Editing a nanobody against a bacterial ModE family transcriptional regulator

This site on a bacterial ModE family transcriptional regulator is mostly helical, with acidic, basic and amide side chains surrounding a few nonpolar ones. A binder has to bury surface here while accommodating polar groups that are otherwise well served by water.

Target sequence: MEIRFKIWVENDGVTLFGHGVEELLKGIDECRSLFAAAKKLKMSYRAAWGKIKDAEKRTGMQLVVTNGRKGMHLTENAQRIIMEFAKLENNVNELLHNCSNSLPIQDRESLQNTSATRPAPQTLEHSRLHMPHRAYA

Starting nanobody: QVQLQESGGGLVQAGGSLRLSCAASGNRRGFRILGWYRQAPGKEREFVAAIFSESIAAYADSVKGRFTISRDNAKNTVYLQMNSLKPEDTAVYYCASLNTGYWGQGTQVTVSS

The two are predicted to dock like this:
Amino acid sequence: MEIRFKIWVENDGVTLFGHGVEELLKGIDECRSLFAAAKKLKMSYRAAWGKIKDAEKRTGMQLVVTNGRKGMHLTENAQRIIMEFAKLENNVNELLHNCSNSLPIQDRESLQNTSATRPAPQTLEHSRLHMPHRAYA
Amino acid sequence: QVQLQESGGGLVQAGGSLRLSCAASGNRRGFRILGWYRQAPGKEREFVAAIFSESIAAYADSVKGRFTISRDNAKNTVYLQMNSLKPEDTAVYYCASLNTGYWGQGTQVTVSS
Repeated sequence: MEIRFKIWVENDGVTLFGHGVEELLKGIDECRSLFAAAKKLKMSYRAAWGKIKDAEKRTGMQLVVTNGRKGMHLTENAQRIIMEFAKLENNVNELLHNCSNSLPIQDRESLQNTSATRPAPQTLEHSRLHMPHRAYA
Repeated sequence: QVQLQESGGGLVQAGGSLRLSCAASGNRRGFRILGWYRQAPGKEREFVAAIFSESIAAYADSVKGRFTISRDNAKNTVYLQMNSLKPEDTAVYYCASLNTGYWGQGTQVTVSS
């Protein structure tokens, strides 16, 4: 069982920055191109451009720059935002992992999906989670 | 999928230095922020440092000024230079690809008084 979430920042009920802008910025960093990033995320160029410019207007920060032949890249502010979101999301995932182990909902046996390899981890052997869902014989 | 392998841990006297390495391998699946977490016995795993690209880094307050994270994209390797080590830095140090669920196996760092 897996608990999922999304995080976004609001001011007075208006989204300033969220998952959609984050994914687009990550795509720009990988592709050096807004067009290619938009295509990868299955959105139109116009929608992607609008989303970036709206985020820049709402936050008051420049998020992307174009450097001639080097293409488009993230500003330092955009890189910092991505870093803080990643840290926050990573911490929340760790918390939700611990909570799902405590939920009174028992994952009914893997008669249909047994062959697991992941254990129930602590931090040291958290990578050892492989014992549990592949290895439950 | 990403595989992470730490190295460079060991025993060091207080005030000493260590350099940890984390080699990342596997398919590049979107965007990677690489970092270090640590866990002391009986404590929760805590953030130490992370790096995006080669220039943007974040640090826990407890290690600022003493630890430096750096990245060699050609080798796909992240380093943690740990200076002025204290007994409180004793922990297992884990390399992580943030928000992807991929963690290394950990490397022990022990700082003796």

All structures here are generated by a model, and effects on binding are predicted from those interfaces rather than measured. Each round edits the baseline, the best design so far, and edits carry forward only where stated.

Round 1. I56→Y and G101→L together rank higher and enter the baseline. In CDR2, tyrosine keeps isoleucine's contacts with target E76 and Q79 and adds R80 and M83. In CDR3, leucine reaches target N90 and N93, where glycine has no steady partner. The pose shifts, and either edit could help by burying more surface.

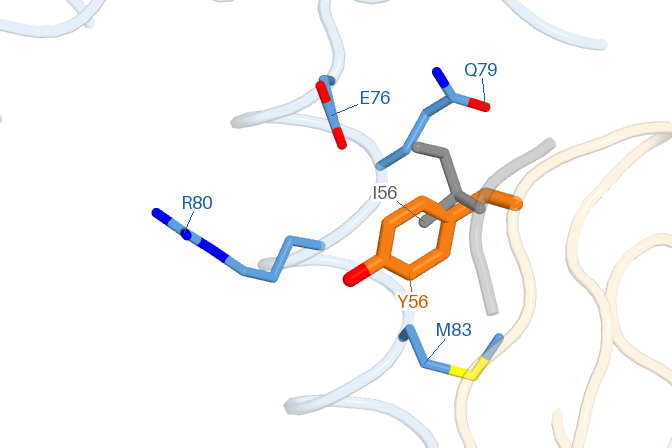
I56→Y beside target E76, Q79, R80 and M83, with the old side chain gray, the new one orange and target residues blue. Each close-up shows one of several predicted models, with close polar atoms joined by dashes; only those that persist from model to model count as bonds in the text.

Round 2. With F52→N, S53→L and Y56→D, all in CDR2, computed binding goes down sharply. The baseline's two rings cover target D29, L74 and the helix from E76 to M83. Losing that cover is a plausible cause, but the variant cannot be placed reliably.

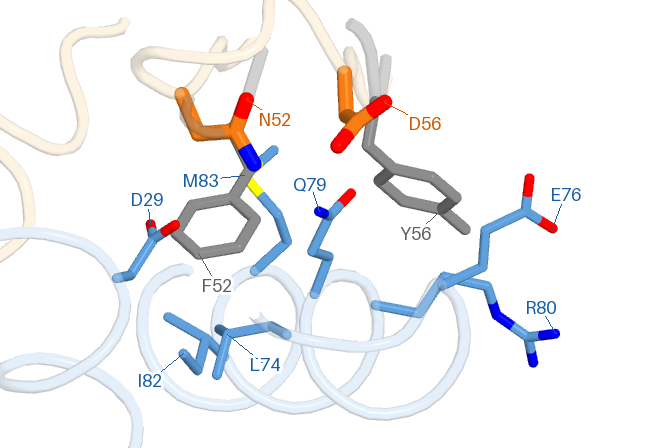
F52→N and Y56→D with target D29, L74, Q79, I82 and M83.

Round 3. R29→A and I33→L in CDR1, combined with Y56→R, rank far lower. Binder I33 and Y56 both rest on target M83 in the baseline, while binder R29 only grazes target E30. No dependable pose emerges, so the blame cannot be divided.

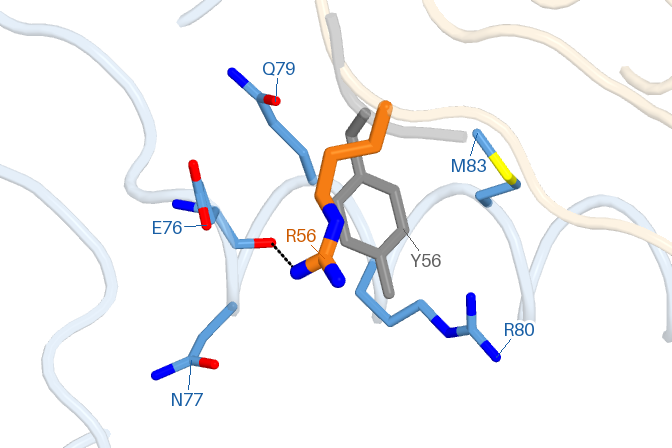
Y56→R with target E76, Q79, R80 and M83.

Round 4. F52→L leaves computed binding about level, and the baseline keeps phenylalanine. Leucine holds target Q79 and I82 while trading D29 and L74 for M83. As the pose shifts, binder R32 swaps its salt bridge to target D29 for bridges to E23 and E30, which may compensate.

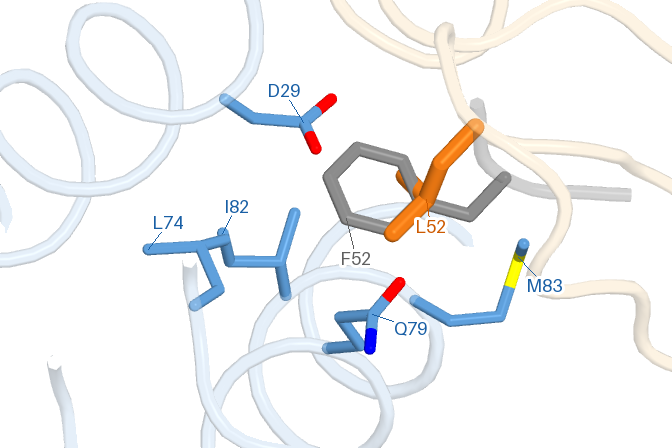
F52→L among target D29, L74, Q79, I82 and M83.

Round 5. The combination of R28→K, R32→K and A58→E is computed to be favorable and is kept. In CDR2, glutamate retains alanine's contact with target M83 and pairs with K87, despite the like charge of E84 nearby. In CDR1, position 28 stays off the interface, and K32 lacks arginine's bridge to target D29. The new ion pair may explain the gain, but no variant isolates it.

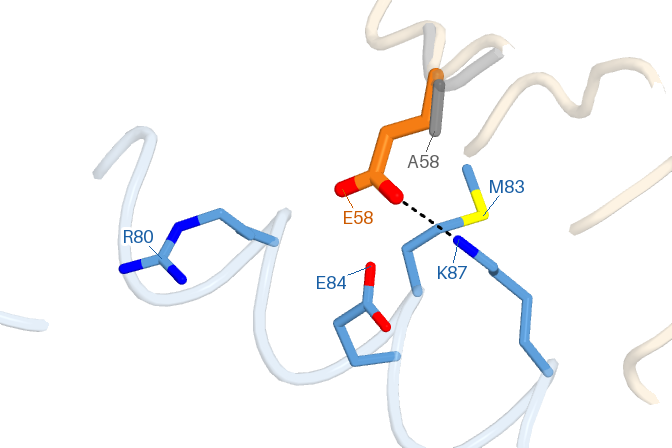
A58→E near target R80, M83, E84 and K87.

Round 6. F52→Y with S97→G ranks far lower. Tyrosine hydrogen-bonds to target D29 but leaves L74, and binder S53 loses its own bond to that aspartate. Position 97 in CDR3 only brushes target N90 either way. The hydroxyl may disturb the fit, or glycine may loosen the loop.

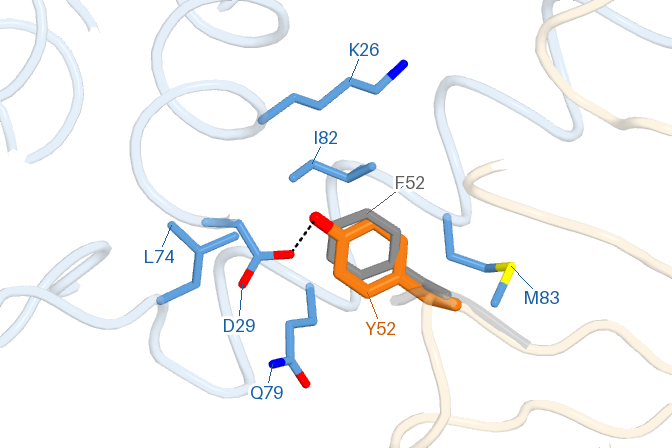
F52→Y with target D29, L74, Q79 and I82.

Round 7. Computed binding goes up with N99→D, which joins the baseline. This CDR3 residue moves from no steady contact to a light touch on target K26, suggesting charge attraction. In the shifted pose, binder K32 also meets that lysine, and framework R45 forms a salt bridge with target E94.

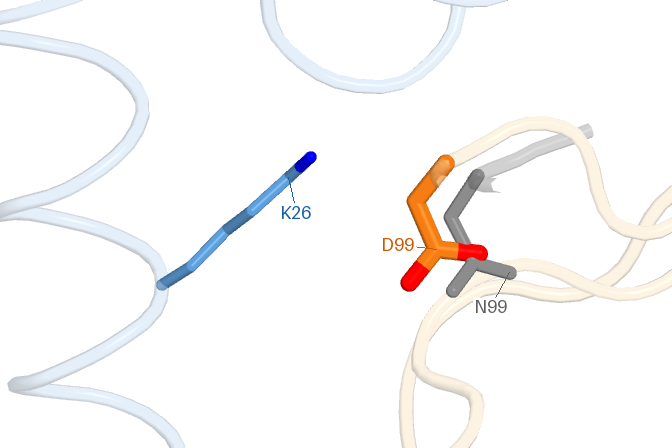
N99→D beside target K26.

Round 8. K32→I is computed to be unfavorable. Isoleucine still lies against target K26 but cannot replace lysine's salt bridge to E30. A positive charge seems to suit this acidic edge better than hydrocarbon alone.

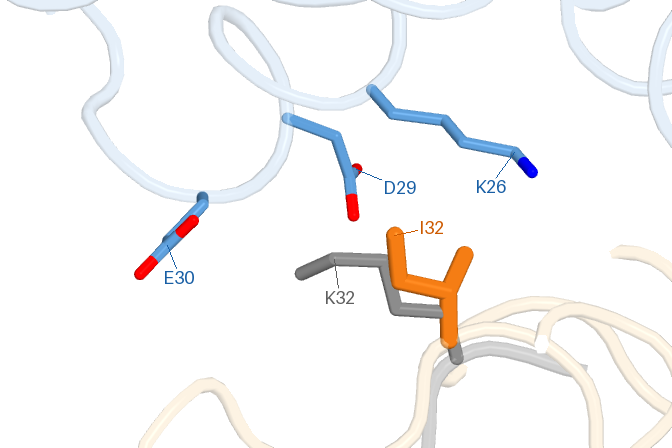
K32→I near target K26, D29 and E30.

Round 9. R29→L, Y56→A and L98→F send computed binding far down. Alanine loses target R80 and hardly reaches Q79 and M83. In CDR3, phenylalanine keeps target A86 and K87 but gives up the packing and backbone hydrogen bond at N90. These losses probably outweigh a new bridge from binder D99 to target K26.

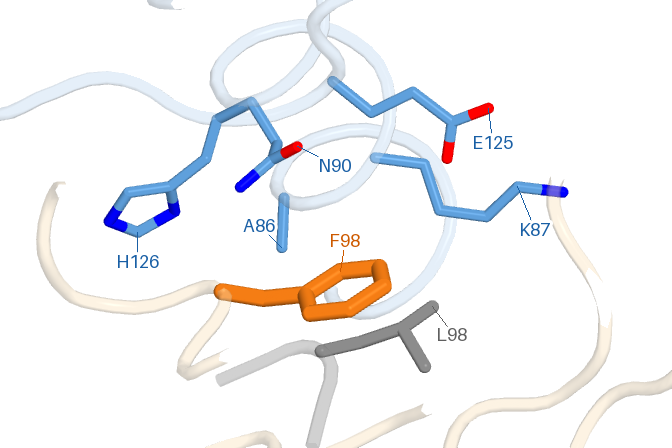
L98→F with target A86, K87 and N90.

Round 10. Y56→K ranks lower. Lysine gains a salt bridge to target E76 but abandons tyrosine's packing against Q79, R80 and M83. The ion pair appears to be a poor exchange for the ring's broad contact.

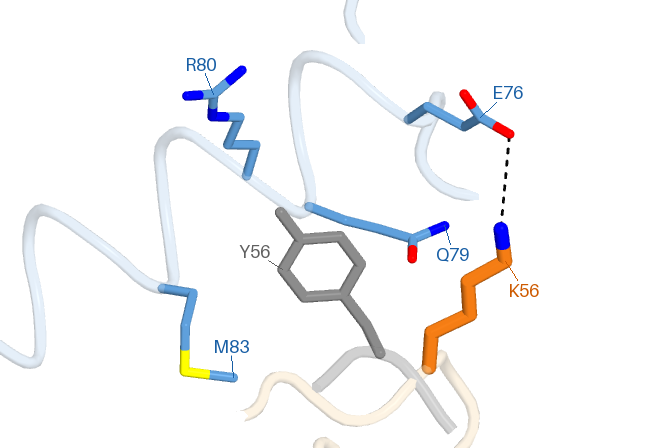
Y56→K beside target E76, Q79, R80 and M83.

Round 11. The reversion Y56→I is computed to be strongly unfavorable. In a shifted pose, isoleucine touches target Q79, R80 and M83, as tyrosine does, plus E76, so the contacts do not explain the drop. This single edit does show that tyrosine matters in the current baseline.

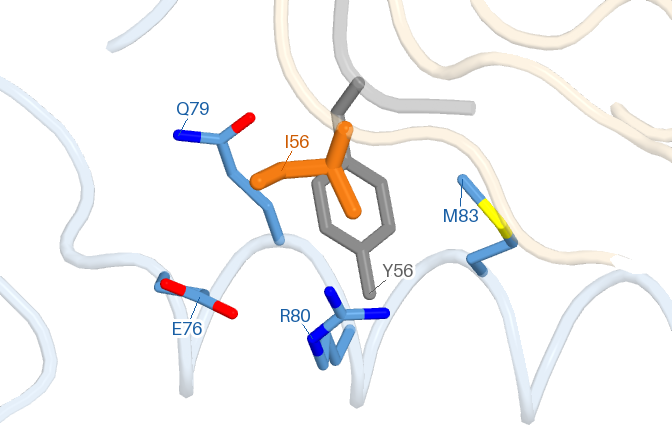
Y56→I with target E76, Q79, R80 and M83.

Round 12. With Y56→T, computed binding goes down. Threonine keeps tyrosine's partners and adds hydrogen bonds to target Q79. However, the pose moves, and binder K32, A50 and L101 lose contact with target K26, M83 and E89, respectively. The local gain may come at the expense of the wider fit.

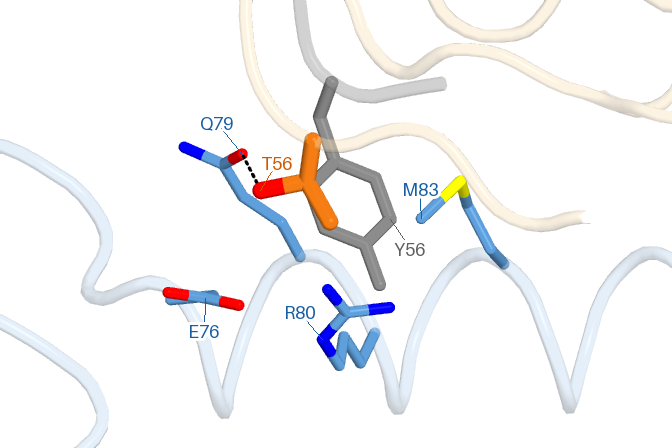
Y56→T near target E76, Q79, R80 and M83.

Round 13. A50→S, Y56→D and N99→D's reversal, D99→N, rank far lower. In the baseline, CDR2 residues A50 and Y56 both cover target M83. Making them more polar while removing the charge near target K26 could be costly, though the variant's pose is too uncertain to tell.

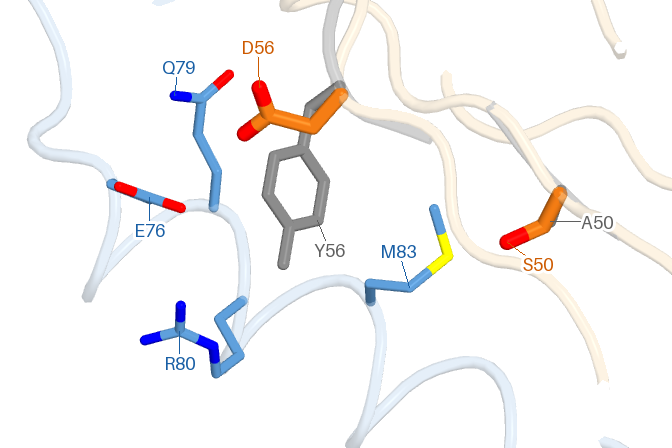
Y56→D and A50→S, laid onto the earlier design's pose, with target E76, Q79, R80 and M83.

Round 14. L98→N is computed to be unfavorable. Asparagine still touches target A86 and hydrogen-bonds to N90, but leucine's packing against K87 and N90 is gone. Binder I33 also slips from target M83 to A86. Leucine probably suits this spot because even polar side chains have carbon stems to cover.

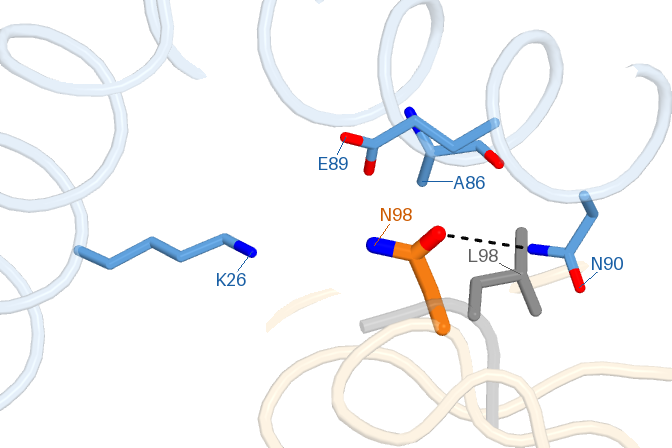
L98→N with target A86, E89 and N90, the old binder laid onto the new pose.

Round 15. Computed binding goes down steeply with R29→F, A50→V and L98→H. The nanobody adopts a different pose. Valine meets target Y45 instead of M83, histidine meets target Y45 and W49 instead of the helix around K87, and phenylalanine finds target G68 and R69. The relocation obscures each edit's share.

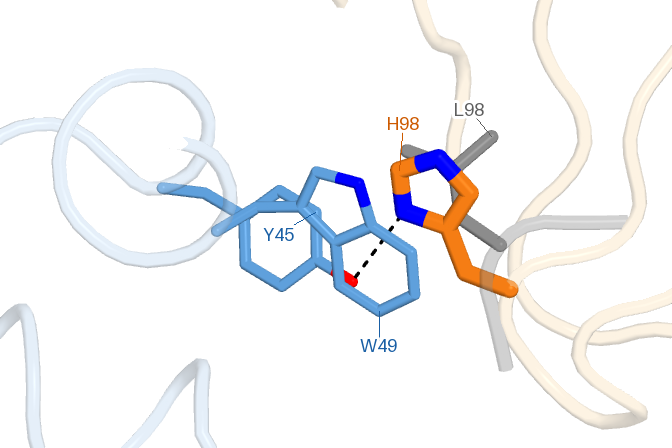
L98→H with target Y45 and W49, the old binder laid onto the new pose.

Round 16. R29→T, F52→I and L101→F together rank lower. Threonine loses a faint touch on target E23, and isoleucine trades target D29 and L74 for M83. Phenylalanine keeps target F5, E89, N90 and N93 and adds H126. Leucine makes the same trade at position 52 without penalty in round 4, so the contacts leave the cause unclear.

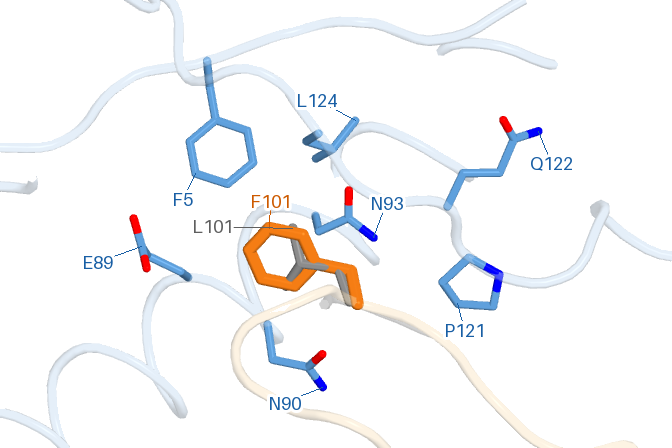
L101→F among target F5, E89, N90 and N93.

Round 17. I33→Y is computed to be highly unfavorable. Tyrosine leaves target M83 for K26 and I82, the pose shifts, and binder L98 loses target A86 and K87. The ring may be too bulky to let its neighbors settle.

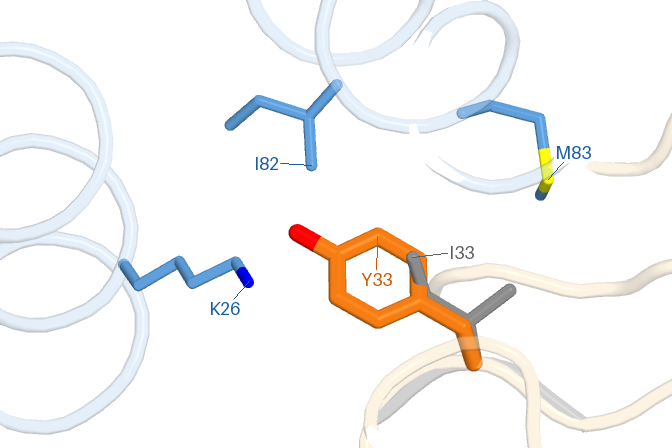
I33→Y with target K26, I82 and M83, the old binder laid onto the new pose.

Round 18. I33→A ranks far lower. Alanine loses target M83 and finds no steady replacement, while binder K32 comes off target K26. Read alongside the tyrosine result, this suggests that position 33 needs a side chain of intermediate size.

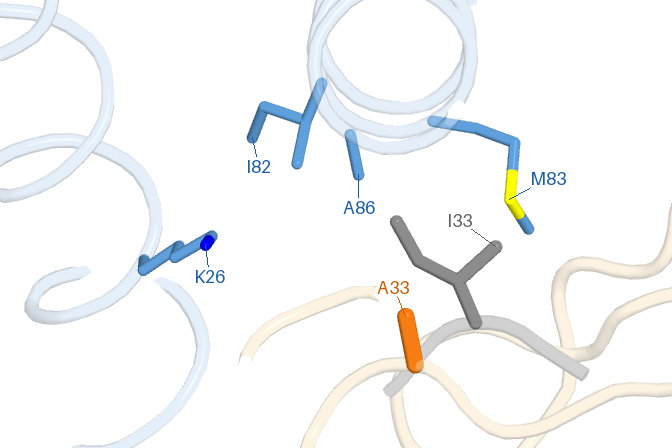
I33→A near target K26, I82, M83 and A86.

The best design is the baseline from round 7, which ranks far higher than the start. It carries R28→K, R32→K, I56→Y, A58→E, N99→D and G101→L, and its interface is predicted with confidence.

Final nanobody: QVQLQESGGGLVQAGGSLRLSCAASGNKRGFKILGWYRQAPGKEREFVAAIFSESYAEYADSVKGRFTISRDNAKNTVYLQMNSLKPEDTAVYYCASLDTLYWGQGTQVTVSS

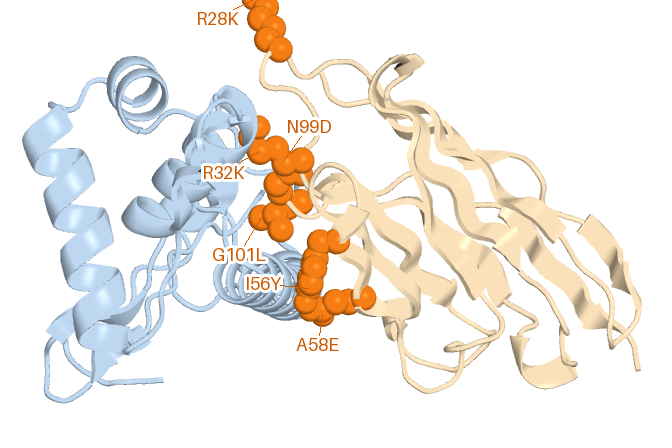
The final complex, with the target pale blue, the binder pale orange and side chains that differ from the start as orange spheres.

The predictions favor a binder that covers target M83 and the neighboring helix face with closely fitted side chains. On the binder, that means isoleucine at 33, tyrosine at 56 and phenylalanine or leucine at 52, with small A50 alongside. Binder L98 and L101 extend the cover toward target N90 and N93.

Around this core, the favored design pairs binder K32, R45 and E58 with target E30, E94 and K87, respectively. It also places binder D99 near target K26 and bonds binder S53 to target D29.

The predictions disfavor a much larger or smaller residue at binder position 33, every tested replacement of Y56, a polar substitute for L98 and loss of the positive charge at 32. New hydrogen bonds or salt bridges do not rescue computed binding in the variants that give up core packing.